# Mutating a nanobody against the PUB domain of UBX domain-containing protein 6

The nanobody covers a surface of helices, short strands and loops on the PUB domain of *Caenorhabditis elegans* UBX domain-containing protein 6. Every structure and binding verdict here comes from prediction, not measurement.

Target: ETAIETICKYCQNILEHPGEDKYKSIRLGNKAFQERVASVVGGRAFLEAVGFTEKSEGEDKFLVFTKPSDVHL

Starting nanobody: QVQLQESGGGLVQAGGSLRLSCAASGYTDSINERAWYRQAPGKEREFVAAIDDDGDTQYADSVKGRFTISRDNAKNTVYLQMNSLKPEDTAVYYCAAFRFGDDGNAVYWGQGTQVTVSS

A model of the two together, with the target as the first chain:
Amino acid sequence: ETAIETICKYCQNILEHPGEDKYKSIRLGNKAFQERVASVVGGRAFLEAVGFTEKSEGEDKFLVFTKPSDVHL
Amino acid sequence: QVQLQESGGGLVQAGGSLRLSCAASGYTDSINERAWYRQAPGKEREFVAAIDDDGDTQYADSVKGRFTISRDNAKNTVYLQMNSLKPEDTAVYYCAAFRFGDDGNAVYWGQGTQVTVSS
């Protein structure tokens, strides 16, 4: 089971469901995310490249997908 | 899809205790982490506590030693036991559920329950 396949599935959910906020956030501290994605070289960077940005919620951090084109007018 | 329902909020005097509950319904098989966040008036939402499938817990520094997260797998429910409450604990408390696995990822949020701690 590869981290790349996992990352692709996460991104595919966003592309297929662009109006659903539930797919647009990943908790950085989630153990499954850490084991499957963050531990792999390039895993987090791939998510950032497709549009995820880090957001803090107190002591916790999320990667949150934002549409760069919607932010820049 | 998953629905989360918080309960147990209310008004309590400083030094008191409350226990919040968050029941999950729907397709919960791949939910691998549950957590509590809170949002006080005029502030951004902040992390409170989390528990994963292994039972490992994580707490914000401001609540360590006072709050305890636990879960009841038979009821699909997580709890937040809040002891030694302070006025600064006043907030709307949200539960969250995290799906990360072969089916993809998702984050689900409850509607929130108000906790008010009077001095």

The binder's CDR3 reaches from target Tyr10 and Arg36 to Lys22 and Ser25. CDR1 and CDR2 meet target Arg27, Asn30 and Lys31, while the framework lies against target Glu57, Glu59, Asp60 and Phe62.

## Asparagine 105 to valine

Binder Asn105, in CDR3, rests against target Tyr10. Valine is predicted to be tolerated, and the starting design remains the incumbent, the best so far. The new side chain meets the same ring, which may explain the tie.

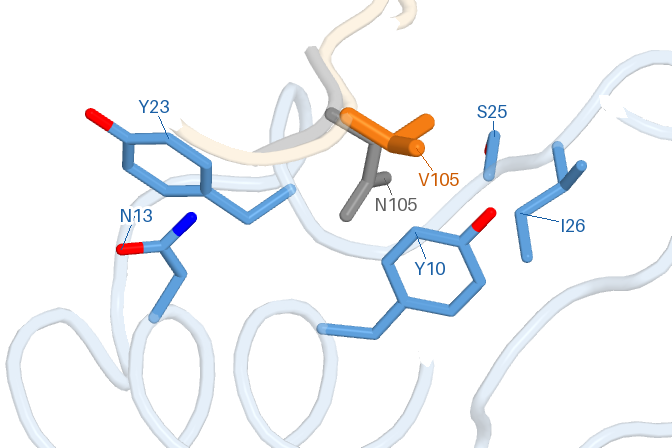
Asparagine 105 to valine near target Tyr10 and Asn13, with the old side chain gray, the new orange and target residues blue. Throughout, dashed lines are the polar contacts of just the one model drawn; the discussion ignores those that don't recur across predictions.

## Aspartate 102 to lysine

In CDR3, Asp102 forms a salt bridge with target Arg36. Reversing its charge leaves predicted affinity about level, so the incumbent stays. Lysine only grazes target Lys9, but a new backbone hydrogen bond from binder Asp103 to target Asn13 may offset the lost bridge.

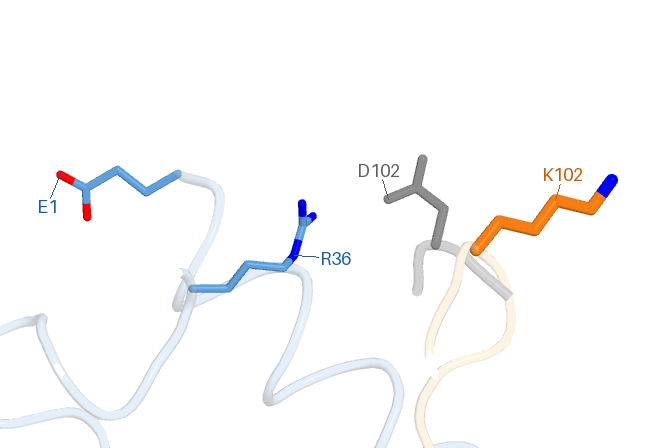
Aspartate 102 to lysine, with target Glu1 and Arg36.

## Valine 107 to tryptophan

Val107 of CDR3 pairs backbones with target Lys22 and leans on target Ser25. The tryptophan variant ranks lower and is dropped. It cannot be placed reliably, so crowding by the large ring is only a guess.

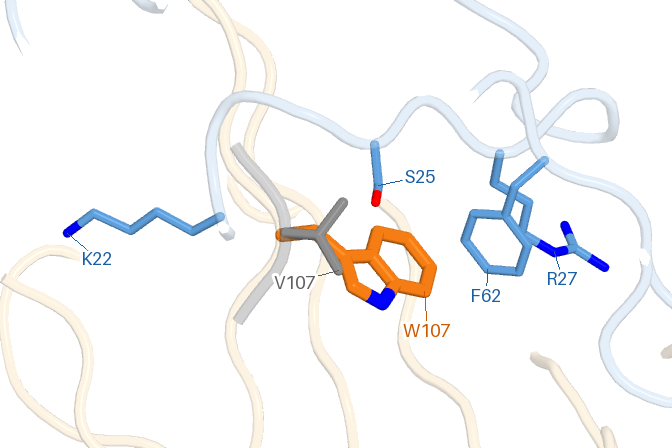
Valine 107 to tryptophan, with target Lys22, Ser25, Arg27 and Phe62.

## Phenylalanine 100 to leucine and valine 107 to isoleucine

CDR3's Phe100 lies among target Tyr10, Asn30, Ala32 and Phe33, and its Val107 beside target Lys22 and Ser25. The pair is computed to be neutral and is not kept. Leucine trades target Asn30 for Arg36, while isoleucine also reaches target Phe62. These conservative mutations seem to redistribute contacts without net benefit.

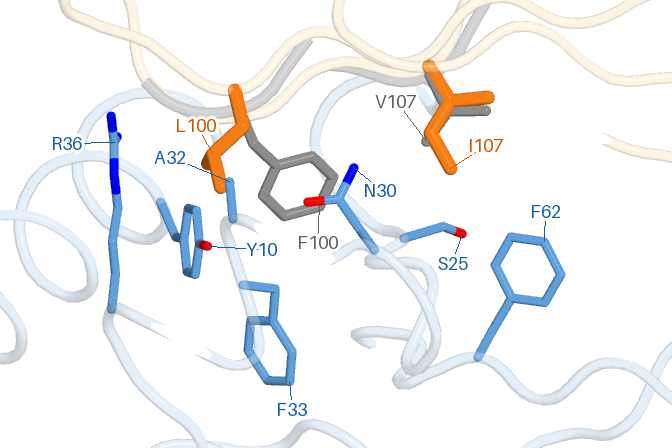
Phenylalanine 100 to leucine and valine 107 to isoleucine, with target Tyr10, Ser25, Phe33 and Phe62.

## Aspartate 103 to glutamate and valine 107 to threonine

Asp103 of CDR3 brushes target Lys9 and Asn13, while binder Val107 sets a nonpolar group against target Ser25. Predicted affinity hardly moves, and the incumbent stands. Glutamate stays peripheral. Threonine keeps the backbone pairing and hydrogen-bonds to the side chain and backbone of target Ser25, perhaps just repaying the cost of shedding water.

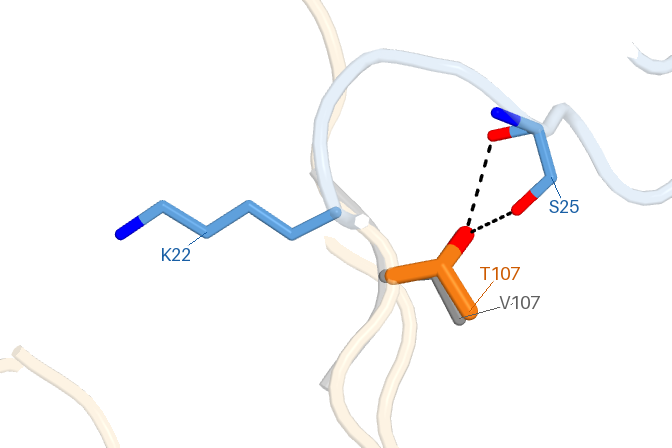
Valine 107 to threonine, with target Lys22 and Ser25.

## Glycine 101 to aspartate

Gly101, in CDR3, makes glancing contact with target Tyr10 and Arg36. This variant ranks slightly higher and becomes the incumbent. Aspartate finds no consistent partner, so its contacts do not explain the gain. It may restrain the loop or complement nearby positive charge.

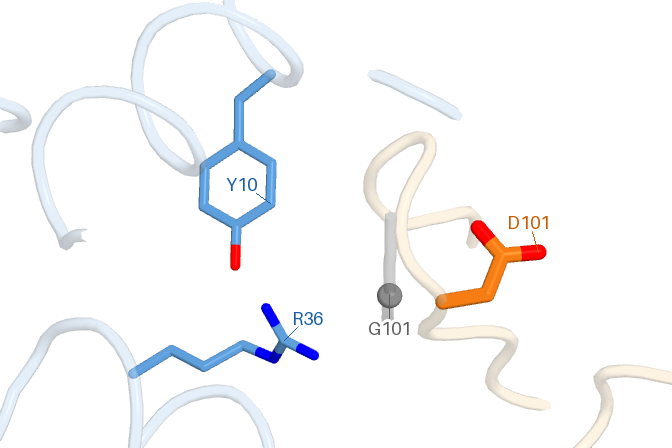
Glycine 101 to aspartate, with target Tyr10 and Arg36.

## Asparagine 32 to leucine

In CDR1, Asn32 hydrogen-bonds to target Asn30. Leucine ranks about the same and is not adopted. The bond disappears, but new packing elsewhere, including binder Trp109 against target Phe62, may compensate.

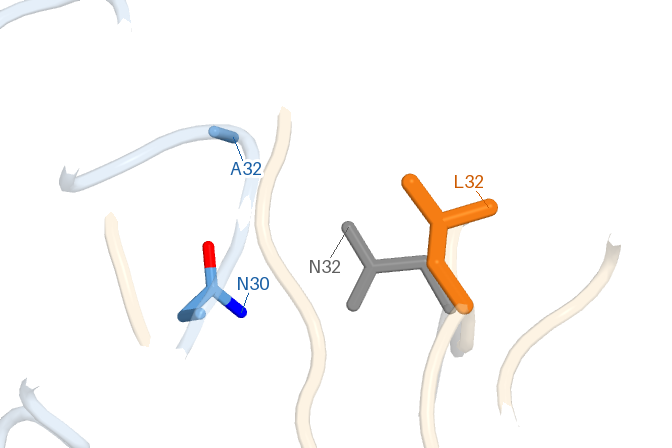
Asparagine 32 to leucine, with target Asn30 and Ala32.

## Phenylalanine 100 to alanine and valine 107 to threonine

The incumbent's Phe100 contacts target Thr6, Tyr10, Ala32 and Arg36, and its Val107 still meets target Lys22 and Ser25. Together the mutations are predicted to improve binding, and both are carried forward.

Alanine sits against target Phe33, and threonine again bonds to target Ser25. A smaller residue may let the loop settle closer. Threonine's earlier appearance in a neutral pair hints that alanine matters, but neither mutation is tested alone.

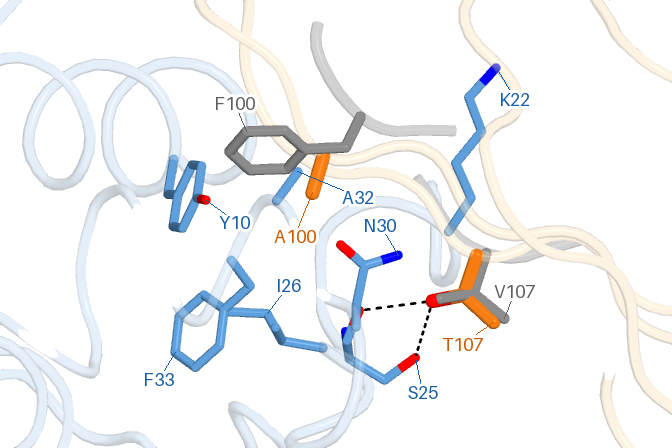
Phenylalanine 100 to alanine and valine 107 to threonine, with target Tyr10, Lys22, Ser25 and Phe33.

## Threonine 107 to tryptophan

Binder Thr107 hydrogen-bonds to target Lys22 and Ser25. With tryptophan, predicted affinity falls sharply, so threonine stays. Again no trustworthy pose emerges. Since valine, isoleucine and threonine all fit, excess bulk is a plausible cause, perhaps compounded by losing the hydroxyl.

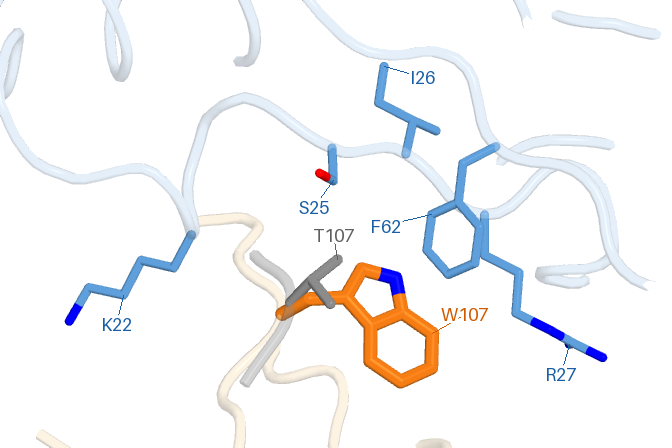
Threonine 107 to tryptophan, with target Lys22, Ser25 and Phe62.

## Asparagine 32 to aspartate

Binder Asn32 still hydrogen-bonds to target Asn30. Aspartate is computed to be favorable and joins the incumbent. The bond survives, and in CDR3, Ala100 gains backbone hydrogen bonds to target Tyr10 and Phe33, while binder Asn105 bonds to target Asn13. The added charge may suit the basic neighborhood of target Arg27 and Lys31, though why CDR3 adjusts is unclear.

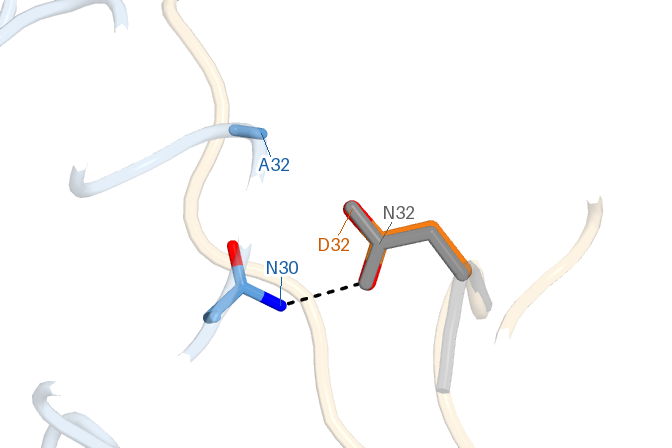
Asparagine 32 to aspartate, with target Asn30 and Ala32.

## Alanine 100 to valine and asparagine 105 to serine

Binder Ala100 bonds through its backbone to target Tyr10 and Phe33, and binder Asn105 bonds to target Asn13 and the Tyr23 backbone. The double mutation is predicted to be severely damaging and is discarded. Both new residues still touch the target, but all those hydrogen bonds vanish. Valine may hold the backbone away and serine may be too short, though their effects cannot be separated.

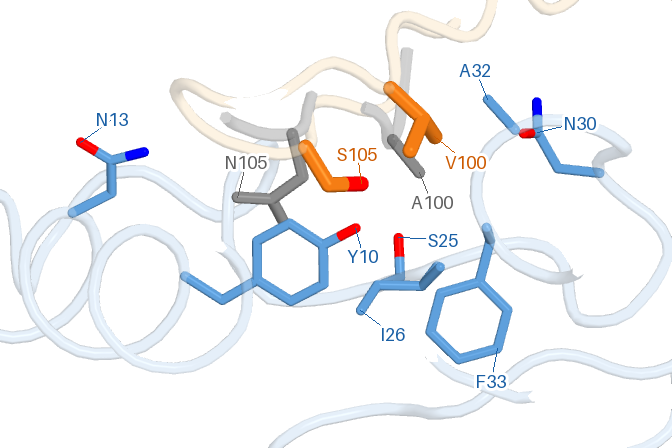
Alanine 100 to valine and asparagine 105 to serine, with target Tyr10, Asn13 and Phe33.

## Aspartate 52 to methionine

Asp52 joins its CDR2 neighbors Asp54 and Asp56 in salt bridges to target Lys31. Methionine is predicted to impair binding, leaving the incumbent in place. It makes no lasting contact, and binder Asp56 loses its bridge too, suggesting that the acidic cluster holds the lysine as a unit.

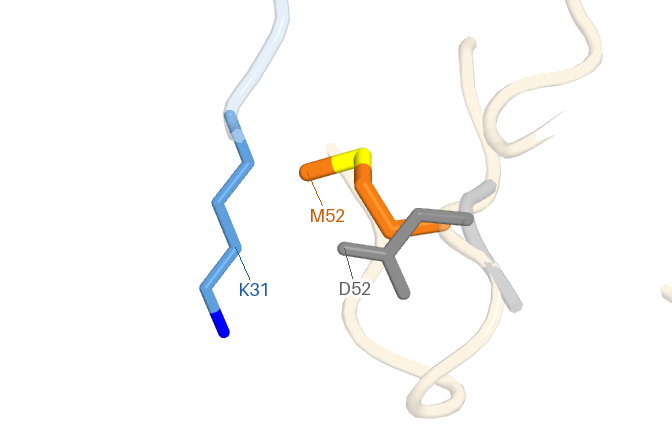
Aspartate 52 to methionine, with target Lys31.

## Phenylalanine 98 to histidine

Near the base of CDR3, Phe98 presses against target Arg27 and Phe62. The histidine variant ranks far lower and is set aside. It retains both neighbors, yet binder Ala100 loses its backbone bonds to target Tyr10 and Phe33. The smaller, more polar ring probably supports the loop less well.

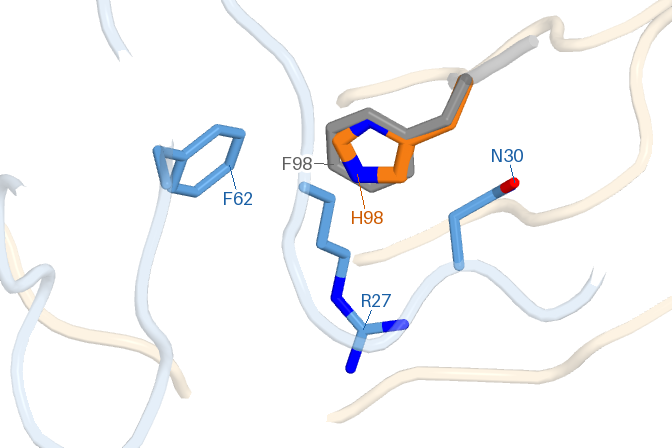
Phenylalanine 98 to histidine, with target Arg27, Asn30 and Phe62.

## Aspartate 103 to arginine and asparagine 105 to glutamine

Binder Asp103 now forms a salt bridge with target Lys9, and binder Asn105 engages target Tyr10, Asn13 and Tyr23. The combination is computed to be unfavorable, and the incumbent holds.

Arginine bridges to target Glu1 but approaches the positive target Arg36, while glutamine keeps asparagine's partners. In CDR1, Asp32 and Glu33 lose their hydrogen bonds to target Asn30. Repulsion and these losses may outweigh the new contacts, but neither mutation can be singled out.

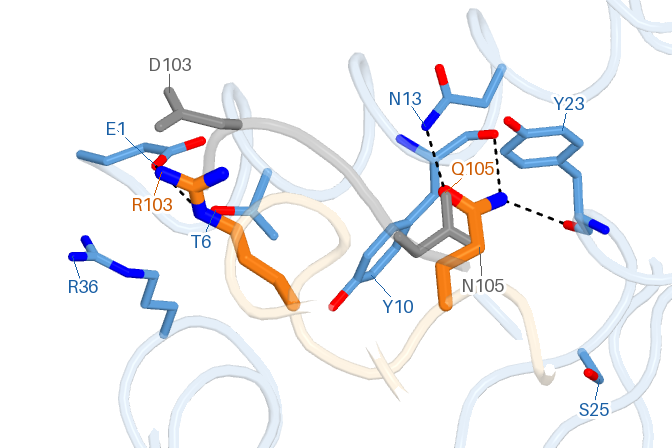
Aspartate 103 to arginine and asparagine 105 to glutamine, with target Glu1, Tyr10, Asn13 and Arg36.

## The final design and the target's preferences

The best design combines glycine 101 to aspartate, phenylalanine 100 to alanine, valine 107 to threonine and asparagine 32 to aspartate. It ranks far higher than the start, with moderate confidence in its predicted interface.

Final nanobody: QVQLQESGGGLVQAGGSLRLSCAASGYTDSIDERAWYRQAPGKEREFVAAIDDDGDTQYADSVKGRFTISRDNAKNTVYLQMNSLKPEDTAVYYCAAFRADDDGNATYWGQGTQVTVSS

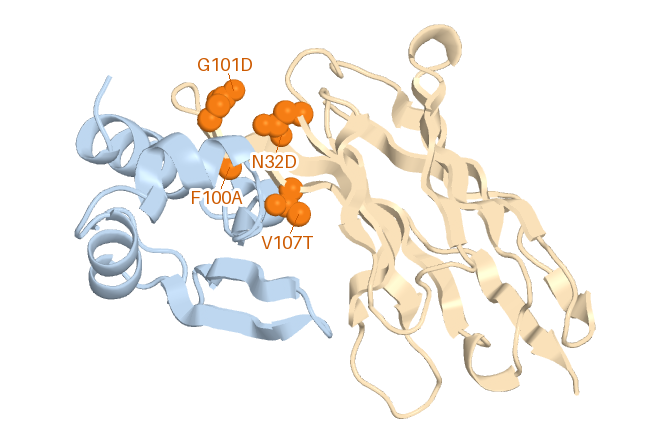
The final complex, with the target pale blue, the binder pale orange and the mutated side chains as orange spheres.

The predictions favor acidic binder residues around the target's basic ones: Asp52, Asp54 and Asp56 at target Lys31, Asp32 at neighboring target Asn30 and, more modestly, Asp101 near target Arg36. In CDR3 they favor Phe98 against target Arg27 and Phe62, and a small Ala100, its backbone bonded to the target, combined with a compact, polar Thr107 at target Ser25. Framework Tyr37, Arg45 and Phe47 contact the region around target Glu57 in both the starting and final designs, but remain untested.

The predictions argue against tryptophan at binder position 107, histidine at 98, methionine at 52, and the pairs Val100 with Ser105 and Arg103 with Gln105. Extra contacts alone do not reliably raise predicted affinity, and the favored side chains appear to complement the target's charge while leaving CDR3's backbone hydrogen bonds intact.